# Editing a minibinder against a metagenomic tail protein

The target is a tail protein from metagenomes, possibly a single domain of it.

Target sequence: MKYFQMFRITGVANSITYDSGLKSTESEKKRLVSCHISVEKYAATDDNEVQGWHERAKVFDIPEKMFPTELNNATAMTAAGSKIQSVPVDLDIPVGEIFKVAIKCAATDVDVRGAYEYEIIT

Starting binder sequence: SSFYNMTTEERMKVLNKLKDKGVIIDEDYERFKAALENGESDDSDDIKDFGFFLQVYRERVGQ

A model of the two together, with the target as the first chain:
Amino acid sequence: MKYFQMFRITGVANSITYDSGLKSTESEKKRLVSCHISVEKYAATDDNEVQGWHERAKVFDIPEKMFPTELNNATAMTAAGSKIQSVPVDLDIPVGEIFKVAIKCAATDVDVRGAYEYEIIT
Amino acid sequence: SSFYNMTTEERMKVLNKLKDKGVIIDEDYERFKAALENGESDDSDDIKDFGFFLQVYRERVGQ
């Protein structure tokens, strides 16, 4: 059975901003299947990165330029019309550990909206 | 059709079906429900999160 936990990250220039994350607990040990991610307030010329972290281990690091951005200036559809990129992870998260998506911003603030797609493994 | 063409009542019915299927965590369900009941605009973060959720769910489950 697949579950989804939403996240939003308000990025800050010249820093890495982390989501609170997807945590495994004793009652709900989780397998992270994929992260589904869209980038908002896109800065086409900057070297911004969307990252995935299992605790202190970086699992993925994807340049923002790899994400589609054609809808960042659209009207009412801008917020919902950002193209979603799915990043397969396929990682069992040990009890007590956390997986976090993060945005590393260069000179421009960039925001991220996404979902952790996970299964409960017991 | 698309989430942004739905009425608030249509959106609420979809949300309740997702809750009944057990695919949405309680925290997200409650904030999406509150946003719909409070008549929040399509530009609000909670409405945009719901639209995002539905798009992802339909792609992954084929609904």
């Amino acid at each position: 059975m697949k579950y989804f936990q939403m996240f939003r990250i308000t990025g800050v220039a010249n820093s890495i901003t982390y989501d609170s994350g997807l945590k495994s607990t004793e009652s709900e040990k989780k397998r992270l299947v994929s992260c589904h991610i869209s980038v908002e307030k896109y800065a086409a010329t900057d070297d911004n990165e969307v990252q995935g972290w299992h605790e202190r281990a970086k699992v993925f690091d994807i340049p923002e330029k790899m994400f589609p951005t054609e809808l960042n200036n659209a009207t009412a559809m801008t917020a919902a019309g950002s193209k979603i990129q799915s990043v397969p992870v396929d990682l069992d998260i040990p009890v007590g550990e956390i997986f976090k998506v993060a945005i590393k911003c260069a000179a421009t603030d960039v925001d991220v909206r996404g979902a952790y797609e996970y299964e409960i493994i017991t | 059709s698309s989430f942004y063409n739905m009425t608030t009542e249509e959106r609420m019915k979809v949300l309740n079906k997702l809750k009944d299927k057990g695919v949405i965590i309680d925290e997200d369900y409650e904030r999406f429900k509150a946003a719909l009941e409070n008549g929040e605009s399509d530009d609000s973060d909670d409405i945009k999160d719901f639209g995002f959720f539905l798009q992802v769910y339909r792609e992954r489950v084929g609904q």

All structures and binding outcomes here are computed predictions, and none comes from an experiment.

## 1. Arg60 to Tyr

Q: What happens when the binder's Arg60, in helix 3, becomes Tyr?

A: Predicted binding is weaker, so the starting design remains the parent sequence. Tyr still touches the target's His36 and adds a hydrogen bond to Ser86, but gives up the salt bridge to Glu117. Binder residues 52, 56 and 57 also each lose a contact. These losses probably outweigh relief from the like charge of the target's Lys2.

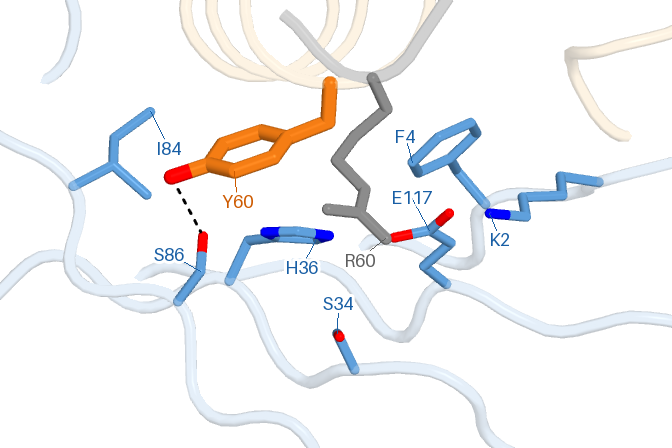
Arg60 to Tyr, with the old side chain gray, the new one orange and target residues, including His36, Ser86 and Glu117, blue. Dashes in these pictures mark polar contacts in a single prediction; a bond that most other predictions lack is treated as absent in the text.

## 2. Phe52 to Leu

Q: How does Leu fare in place of Phe52, in helix 3?

A: The edit is predicted to improve binding, and this variant becomes the parent sequence. Leu keeps the target's Met6, Ile84, Arg113 and Gly114 as neighbors while letting go of His36 and Ile37. The binder's Lys48 gains a salt bridge to the target's Glu40, though Asp49 and Val56 lose some packing. A smaller hydrophobic side chain may let the helix settle more comfortably.

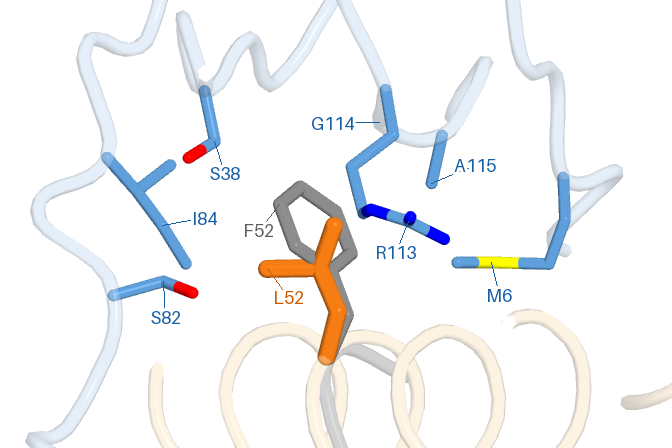
Phe52 to Leu, with the target's Met6, Ile84, Arg113 and Gly114.

## 3. Asp46 to Trp

Q: What does changing Asp46 to Trp do in helix 3?

A: Predicted binding is far weaker, and the edit is dropped. Asp forms a salt bridge with the target's Arg8, whereas Trp only leans against it. The lost charge pairing may contribute, as may the difficulty of fitting a large ring into a polar site.

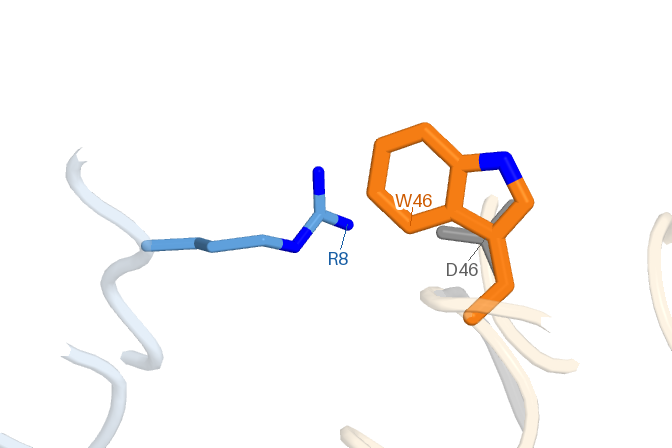
Asp46 to Trp beside the target's Arg8.

## 4. Phe53 to His

Q: What follows from changing Phe53, in helix 3, to His?

A: This edit is predicted to impair binding severely and is not kept. His touches the same target residues as Phe, namely Phe4 and Met6, and binder residues 4 and 55 even gain contacts. The likely problem is chemical, since a polar ring is a poor partner for two hydrophobic side chains.

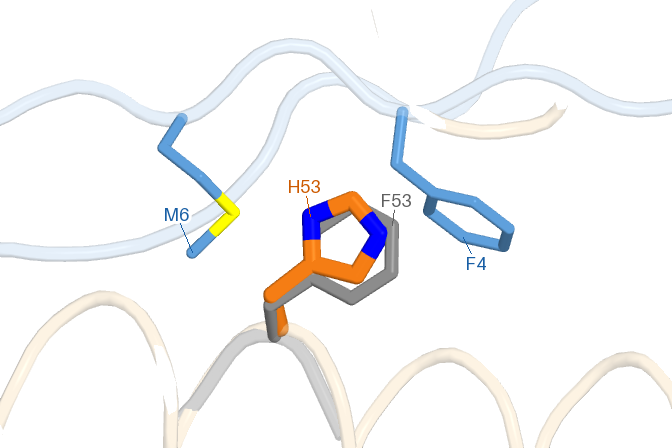
Phe53 to His, with the target's Phe4 and Met6.

## 5. Asp49 to Glu

Q: What is the effect of lengthening Asp49 to Glu in helix 3?

A: The parent sequence stands, because predicted binding is much weaker. Asp forms salt bridges with the target's Arg8 and Arg113, while Glu keeps only the one to Arg113 and presses against Met6. The charge is unchanged, so the extra length may be hard to accommodate.

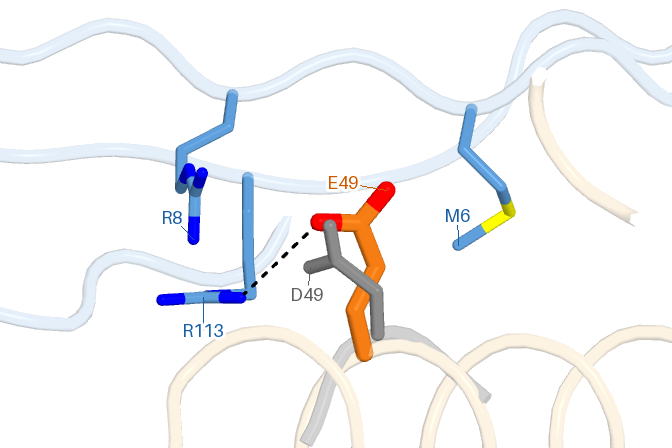
Asp49 to Glu among the target's Met6, Arg8 and Arg113.

## 6. Leu52 to Trp

Q: How does the binder respond when Leu52 becomes Trp?

A: Binding is predicted to weaken, so Leu stays. Trp reaches the target's His36 and Ala115 and hydrogen-bonds to Ser38, but leaves Ile84. Elsewhere, the binder's Asp45 loses its backbone hydrogen bond with the target's Arg113, and Gln55 and Val56 lose packing. The big ring seems to gain contacts at its neighbors' expense.

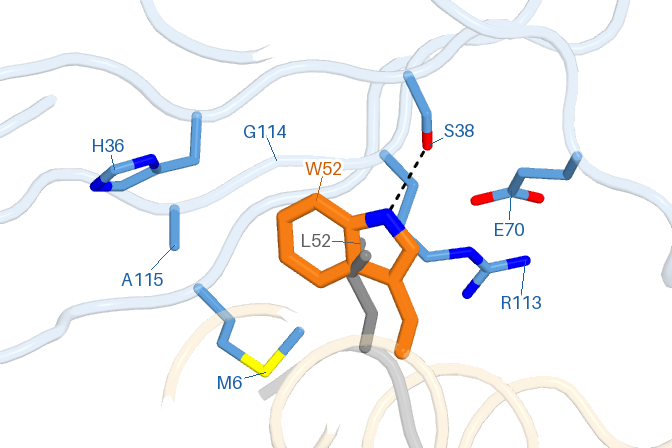
Leu52 to Trp, with the target's Met6, His36, Ser38, Arg113 and Ala115.

## 7. Asp49 to Ser

Q: What if Asp49 is changed to Ser?

A: Predicted binding is about the same, and the parent sequence is retained. One hydrogen bond to the target's Arg113 replaces both salt bridges, and the binder's Asp46 also loses its bridge to Arg8. These charge pairs therefore look dispensable here, which suggests that bulk is the trouble with Glu49, and perhaps with Trp46.

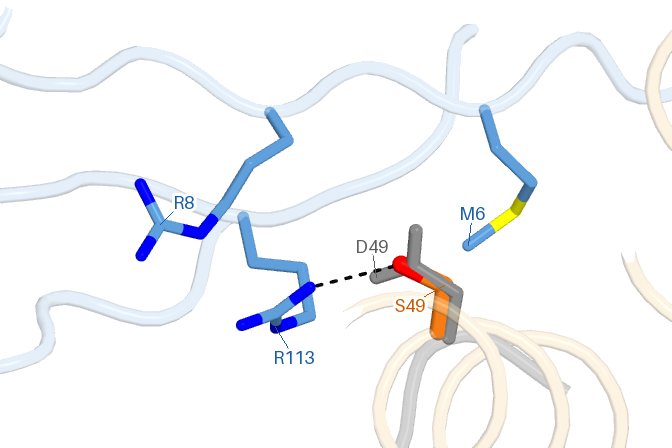
Asp49 to Ser near the target's Arg8 and Arg113.

## 8. Asp28 to Thr

Q: In helix 2, what comes of changing Asp28 to Thr?

A: Predicted binding is far weaker, and Asp is kept. Asp rests against the target's Met6 and hydrogen-bonds to its backbone, while Thr makes no lasting contact. The binder's neighboring loop also lets go, losing Val23's backbone hydrogen bond to the target's Phe4 and Ile25's contact with Gln5. Asp28 appears to anchor the binder along this target strand.

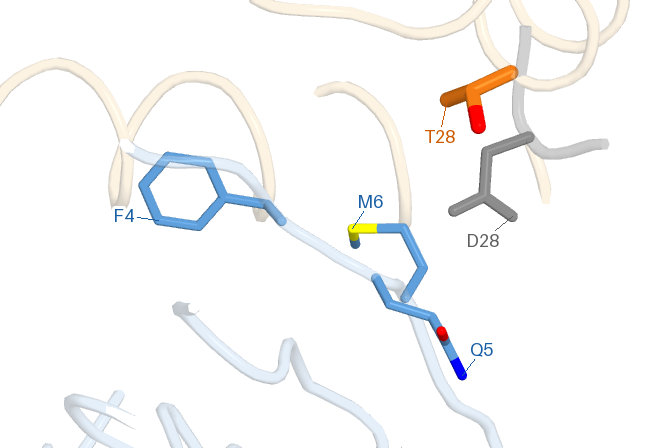
Asp28 to Thr alongside the target's Phe4, Gln5 and Met6.

## 9. Asp28 to Glu

Q: And how does Asp28 to Glu turn out?

A: It too is predicted to impair binding sharply, and is discarded. Glu preserves the contact and backbone hydrogen bond with the target's Met6, yet the binder's Val23 and Ile25 again lose their hold. The bond alone is evidently not enough, and Asp's short reach may set the spacing that the loop needs.

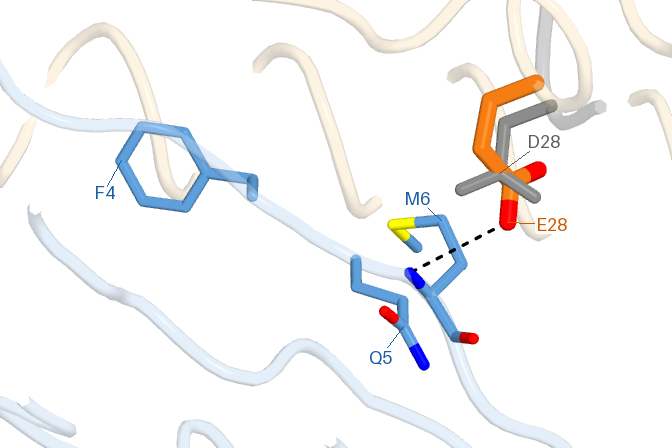
Asp28 to Glu, with the target's Phe4, Gln5 and Met6.

## 10. Arg31 to His

Q: What does Arg31 to His, in helix 2, do?

A: Predicted binding hardly changes, so Arg remains. The edit removes a positive charge near the target's Arg8, and His finds no steady partner. Any repulsion between the two arginines is probably mild.

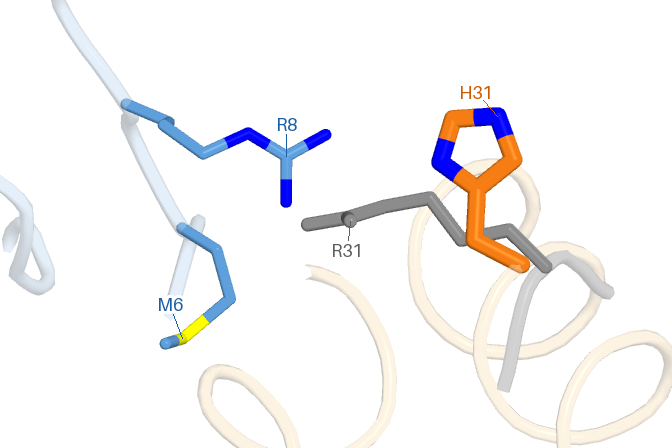
Arg31 to His near the target's Met6 and Arg8.

## 11. Leu52 to Thr

Q: What results from changing Leu52 to Thr?

A: The variant has weaker predicted binding and is set aside. Thr still meets the target's Met6 and Arg113 but no longer reaches Ile84 or Gly114. New contacts from the binder's Asp49 and Val56 do not compensate. Thr is probably too small and polar to fill the site as Leu does.

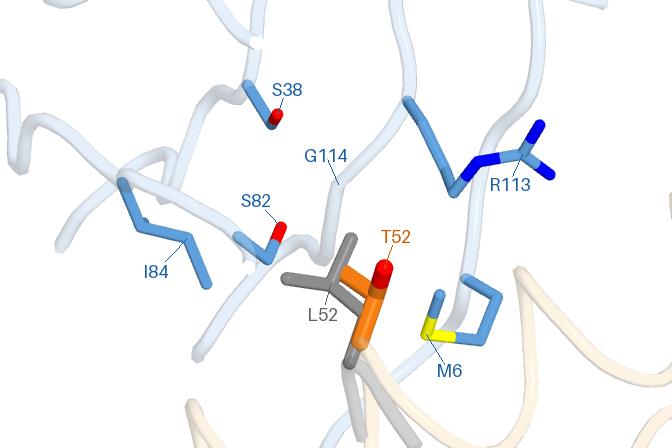
Leu52 to Thr, with the target's Met6, Ile84, Arg113 and Gly114.

## 12. Ile25 to Asn

Q: How does Ile25 to Asn, in the loop before helix 2, affect the design?

A: It is predicted to impair binding, and Ile stays. Ile lies against the target's Gln5, which Asn only grazes. Although Gln has a polar tip, its carbon stem can support a hydrophobic neighbor, and that packing seems to matter.

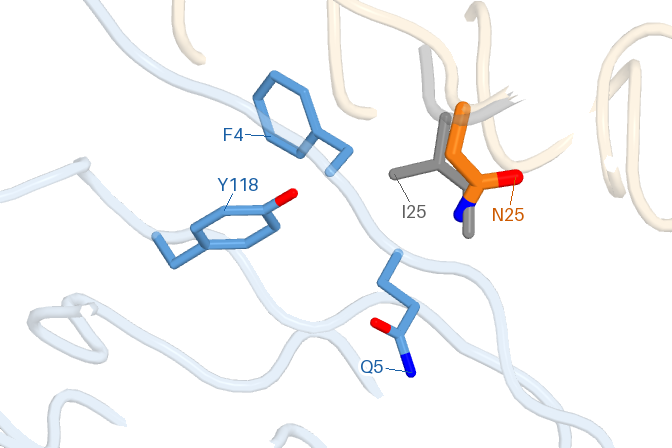
Ile25 to Asn, with the target's Phe4, Gln5 and Tyr118.

## 13. Leu52 to Asp

Q: What happens with Asp in place of Leu52?

A: Predicted binding is weaker, leaving the parent sequence unchanged. Asp gains a salt bridge to the target's Arg113 and still touches Ile84, but loses Met6 and Gly114. The binder's Asp45 and Asp46 lose polar bonds to the target's arginines. Another acid apparently cannot replace hydrophobic packing here.

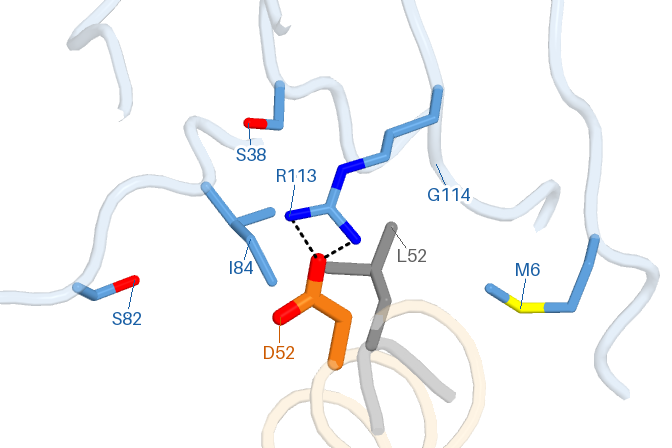
Leu52 to Asp, with the target's Met6, Ile84 and Arg113.

## 14. Asp45 to Leu

Q: What is the result of changing Asp45, in helix 3, to Leu?

A: Predicted binding holds roughly level, and the edit is not adopted. Leu keeps contact with the target's Arg8 but forfeits the salt bridges to Arg8 and Arg113 and the backbone hydrogen bond with Arg113. The binder's Lys48 also loses its contacts, while Gln55 gains one. The contacts do not explain why so much loss costs so little.

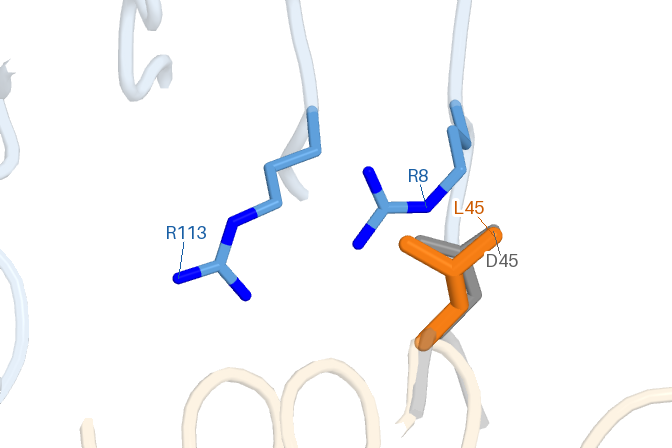
Asp45 to Leu by the target's Arg8 and Arg113.

## 15. Asp45 to Asn

Q: How about Asp45 to Asn?

A: Again predicted binding is essentially unchanged, and Asp stays. Asn retains the Arg8 contact and the backbone hydrogen bond with Arg113 on the target, trading both salt bridges for a further hydrogen bond to Arg113. Together with Leu45, this suggests the position needs no charge.

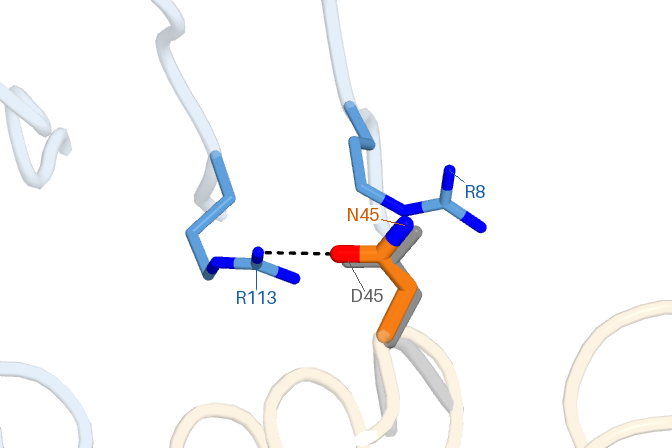
Asp45 to Asn by the target's Arg8 and Arg113.

## 16. Leu52 to Tyr

Q: What does Leu52 to Tyr do to the design?

A: Predicted binding is much weaker, so Leu is retained. Tyr touches the target's Met6, Ile84 and Arg113, losing only Gly114. That small change does not account for the size of the drop. All three aromatics trail Leu here, so a rigid ring may fit poorly, with Tyr's hydroxyl perhaps adding a penalty.

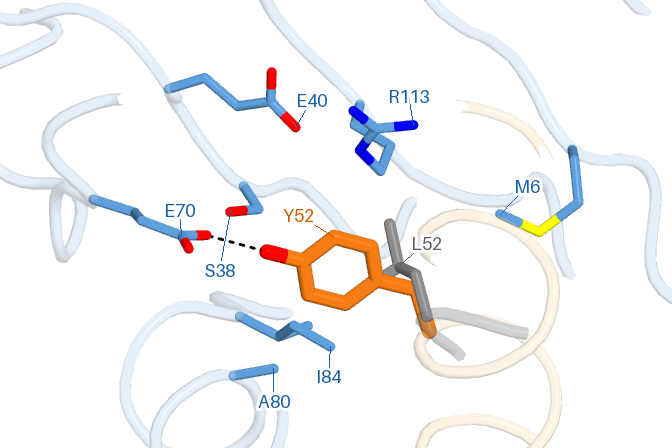
Leu52 to Tyr, with the target's Met6, Ser38, Ile84 and Arg113.

## 17. Lys48 to Arg

Q: What happens when Lys48, in helix 3, becomes Arg?

A: Predicted binding is stronger, making this variant the new parent sequence. Like Lys, Arg forms a salt bridge with the target's Glu40 and lies against Arg113 despite their shared charge. It also reaches Met77, and the binder's Tyr4 picks up the target's Thr78. Arg's broad, flat tip may offer more packing surface while preserving the charge pair.

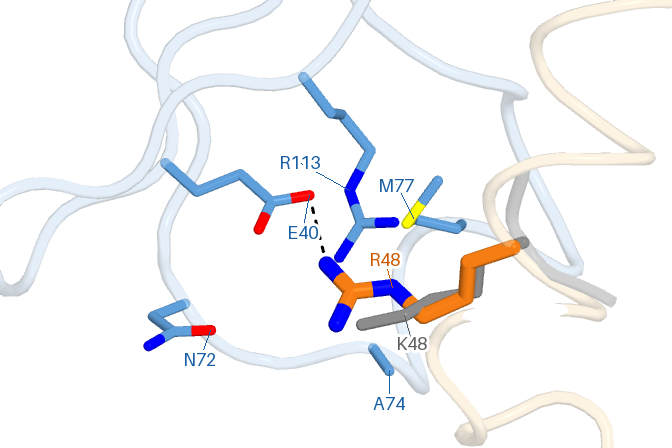
Lys48 to Arg, with the target's Glu40, Met77 and Arg113.

## 18. Glu27 to Asp

Q: What is the effect of Glu27 to Asp in helix 2?

A: There is no appreciable change in predicted binding, and Glu is kept. Neither side chain contacts the target consistently, so shortening it while keeping its charge probably leaves the interface alone.

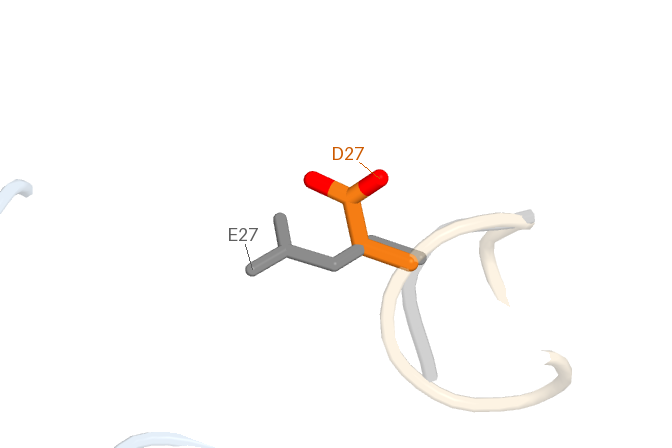
Glu27 to Asp, with no target residue close enough to be drawn.

## 19. Phe53 to Leu

Q: How does Leu fare in place of Phe53?

A: The edit is predicted to improve binding and is carried forward. Leu keeps both target partners, Phe4 and Met6, and the binder's Phe32 now reaches Met6 too, although Tyr4 and Arg60 each lose a contact. Unlike His, Leu keeps the site hydrophobic, and its smaller size may make room for Phe32.

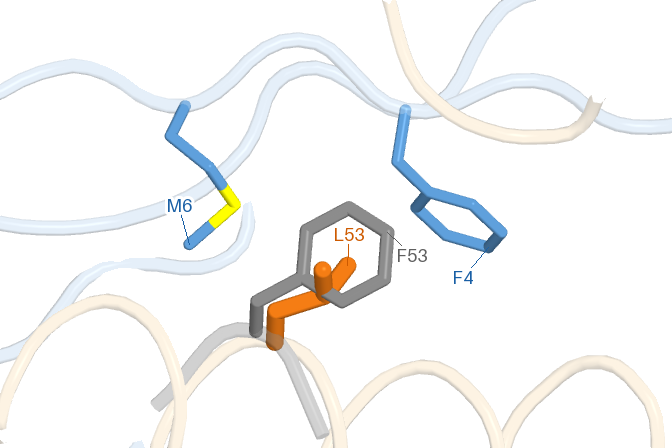
Phe53 to Leu, with the target's Phe4 and Met6.

## What the target wants from a binder

The best design combines Phe52 to Leu, Lys48 to Arg and Phe53 to Leu. Its predicted binding is far stronger than the starting design's, and its interface is modelled with confidence.

Final binder sequence: SSFYNMTTEERMKVLNKLKDKGVIIDEDYERFKAALENGESDDSDDIRDFGLLLQVYRERVGQ

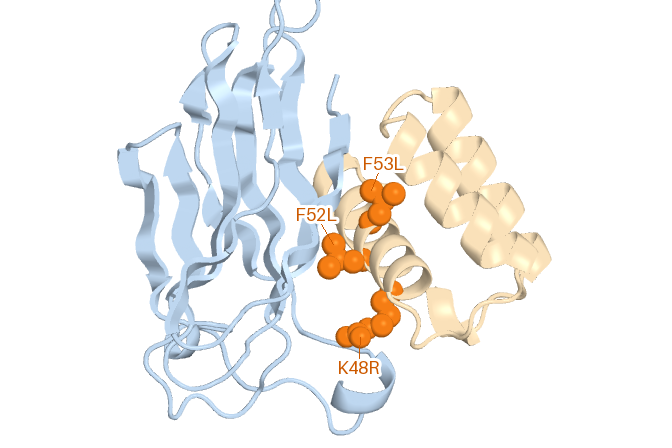
The final complex, with the target pale blue, the binder pale orange and the side chains that differ from the start as orange spheres.

The predictions favor medium-sized hydrophobic side chains over the target's Phe4, Met6 and Ile84. Leu does best among the residues tried at binder positions 52 and 53, with Phe32, Val56 and Tyr57 packing around them. Aromatic, small polar and acidic residues at 52 all fare worse, as does His at 53.

Along the target's Phe4 to Met6 strand, they favor Asp28 and a hydrophobic Ile25, with Val23's backbone hydrogen bond intact. Even Glu is a poor substitute for Asp28. Arg is preferred at 48 and 60, where it pairs with the target's Glu40 and Glu117 respectively.

Near the target's Arg8 and Arg113, fit seems to count for more than any single salt bridge. Positions 45 and 49 each tolerate losing their charge, but Glu at 49 and Trp at 46 are best avoided. The edits tried at 27 and 31 make little predicted difference.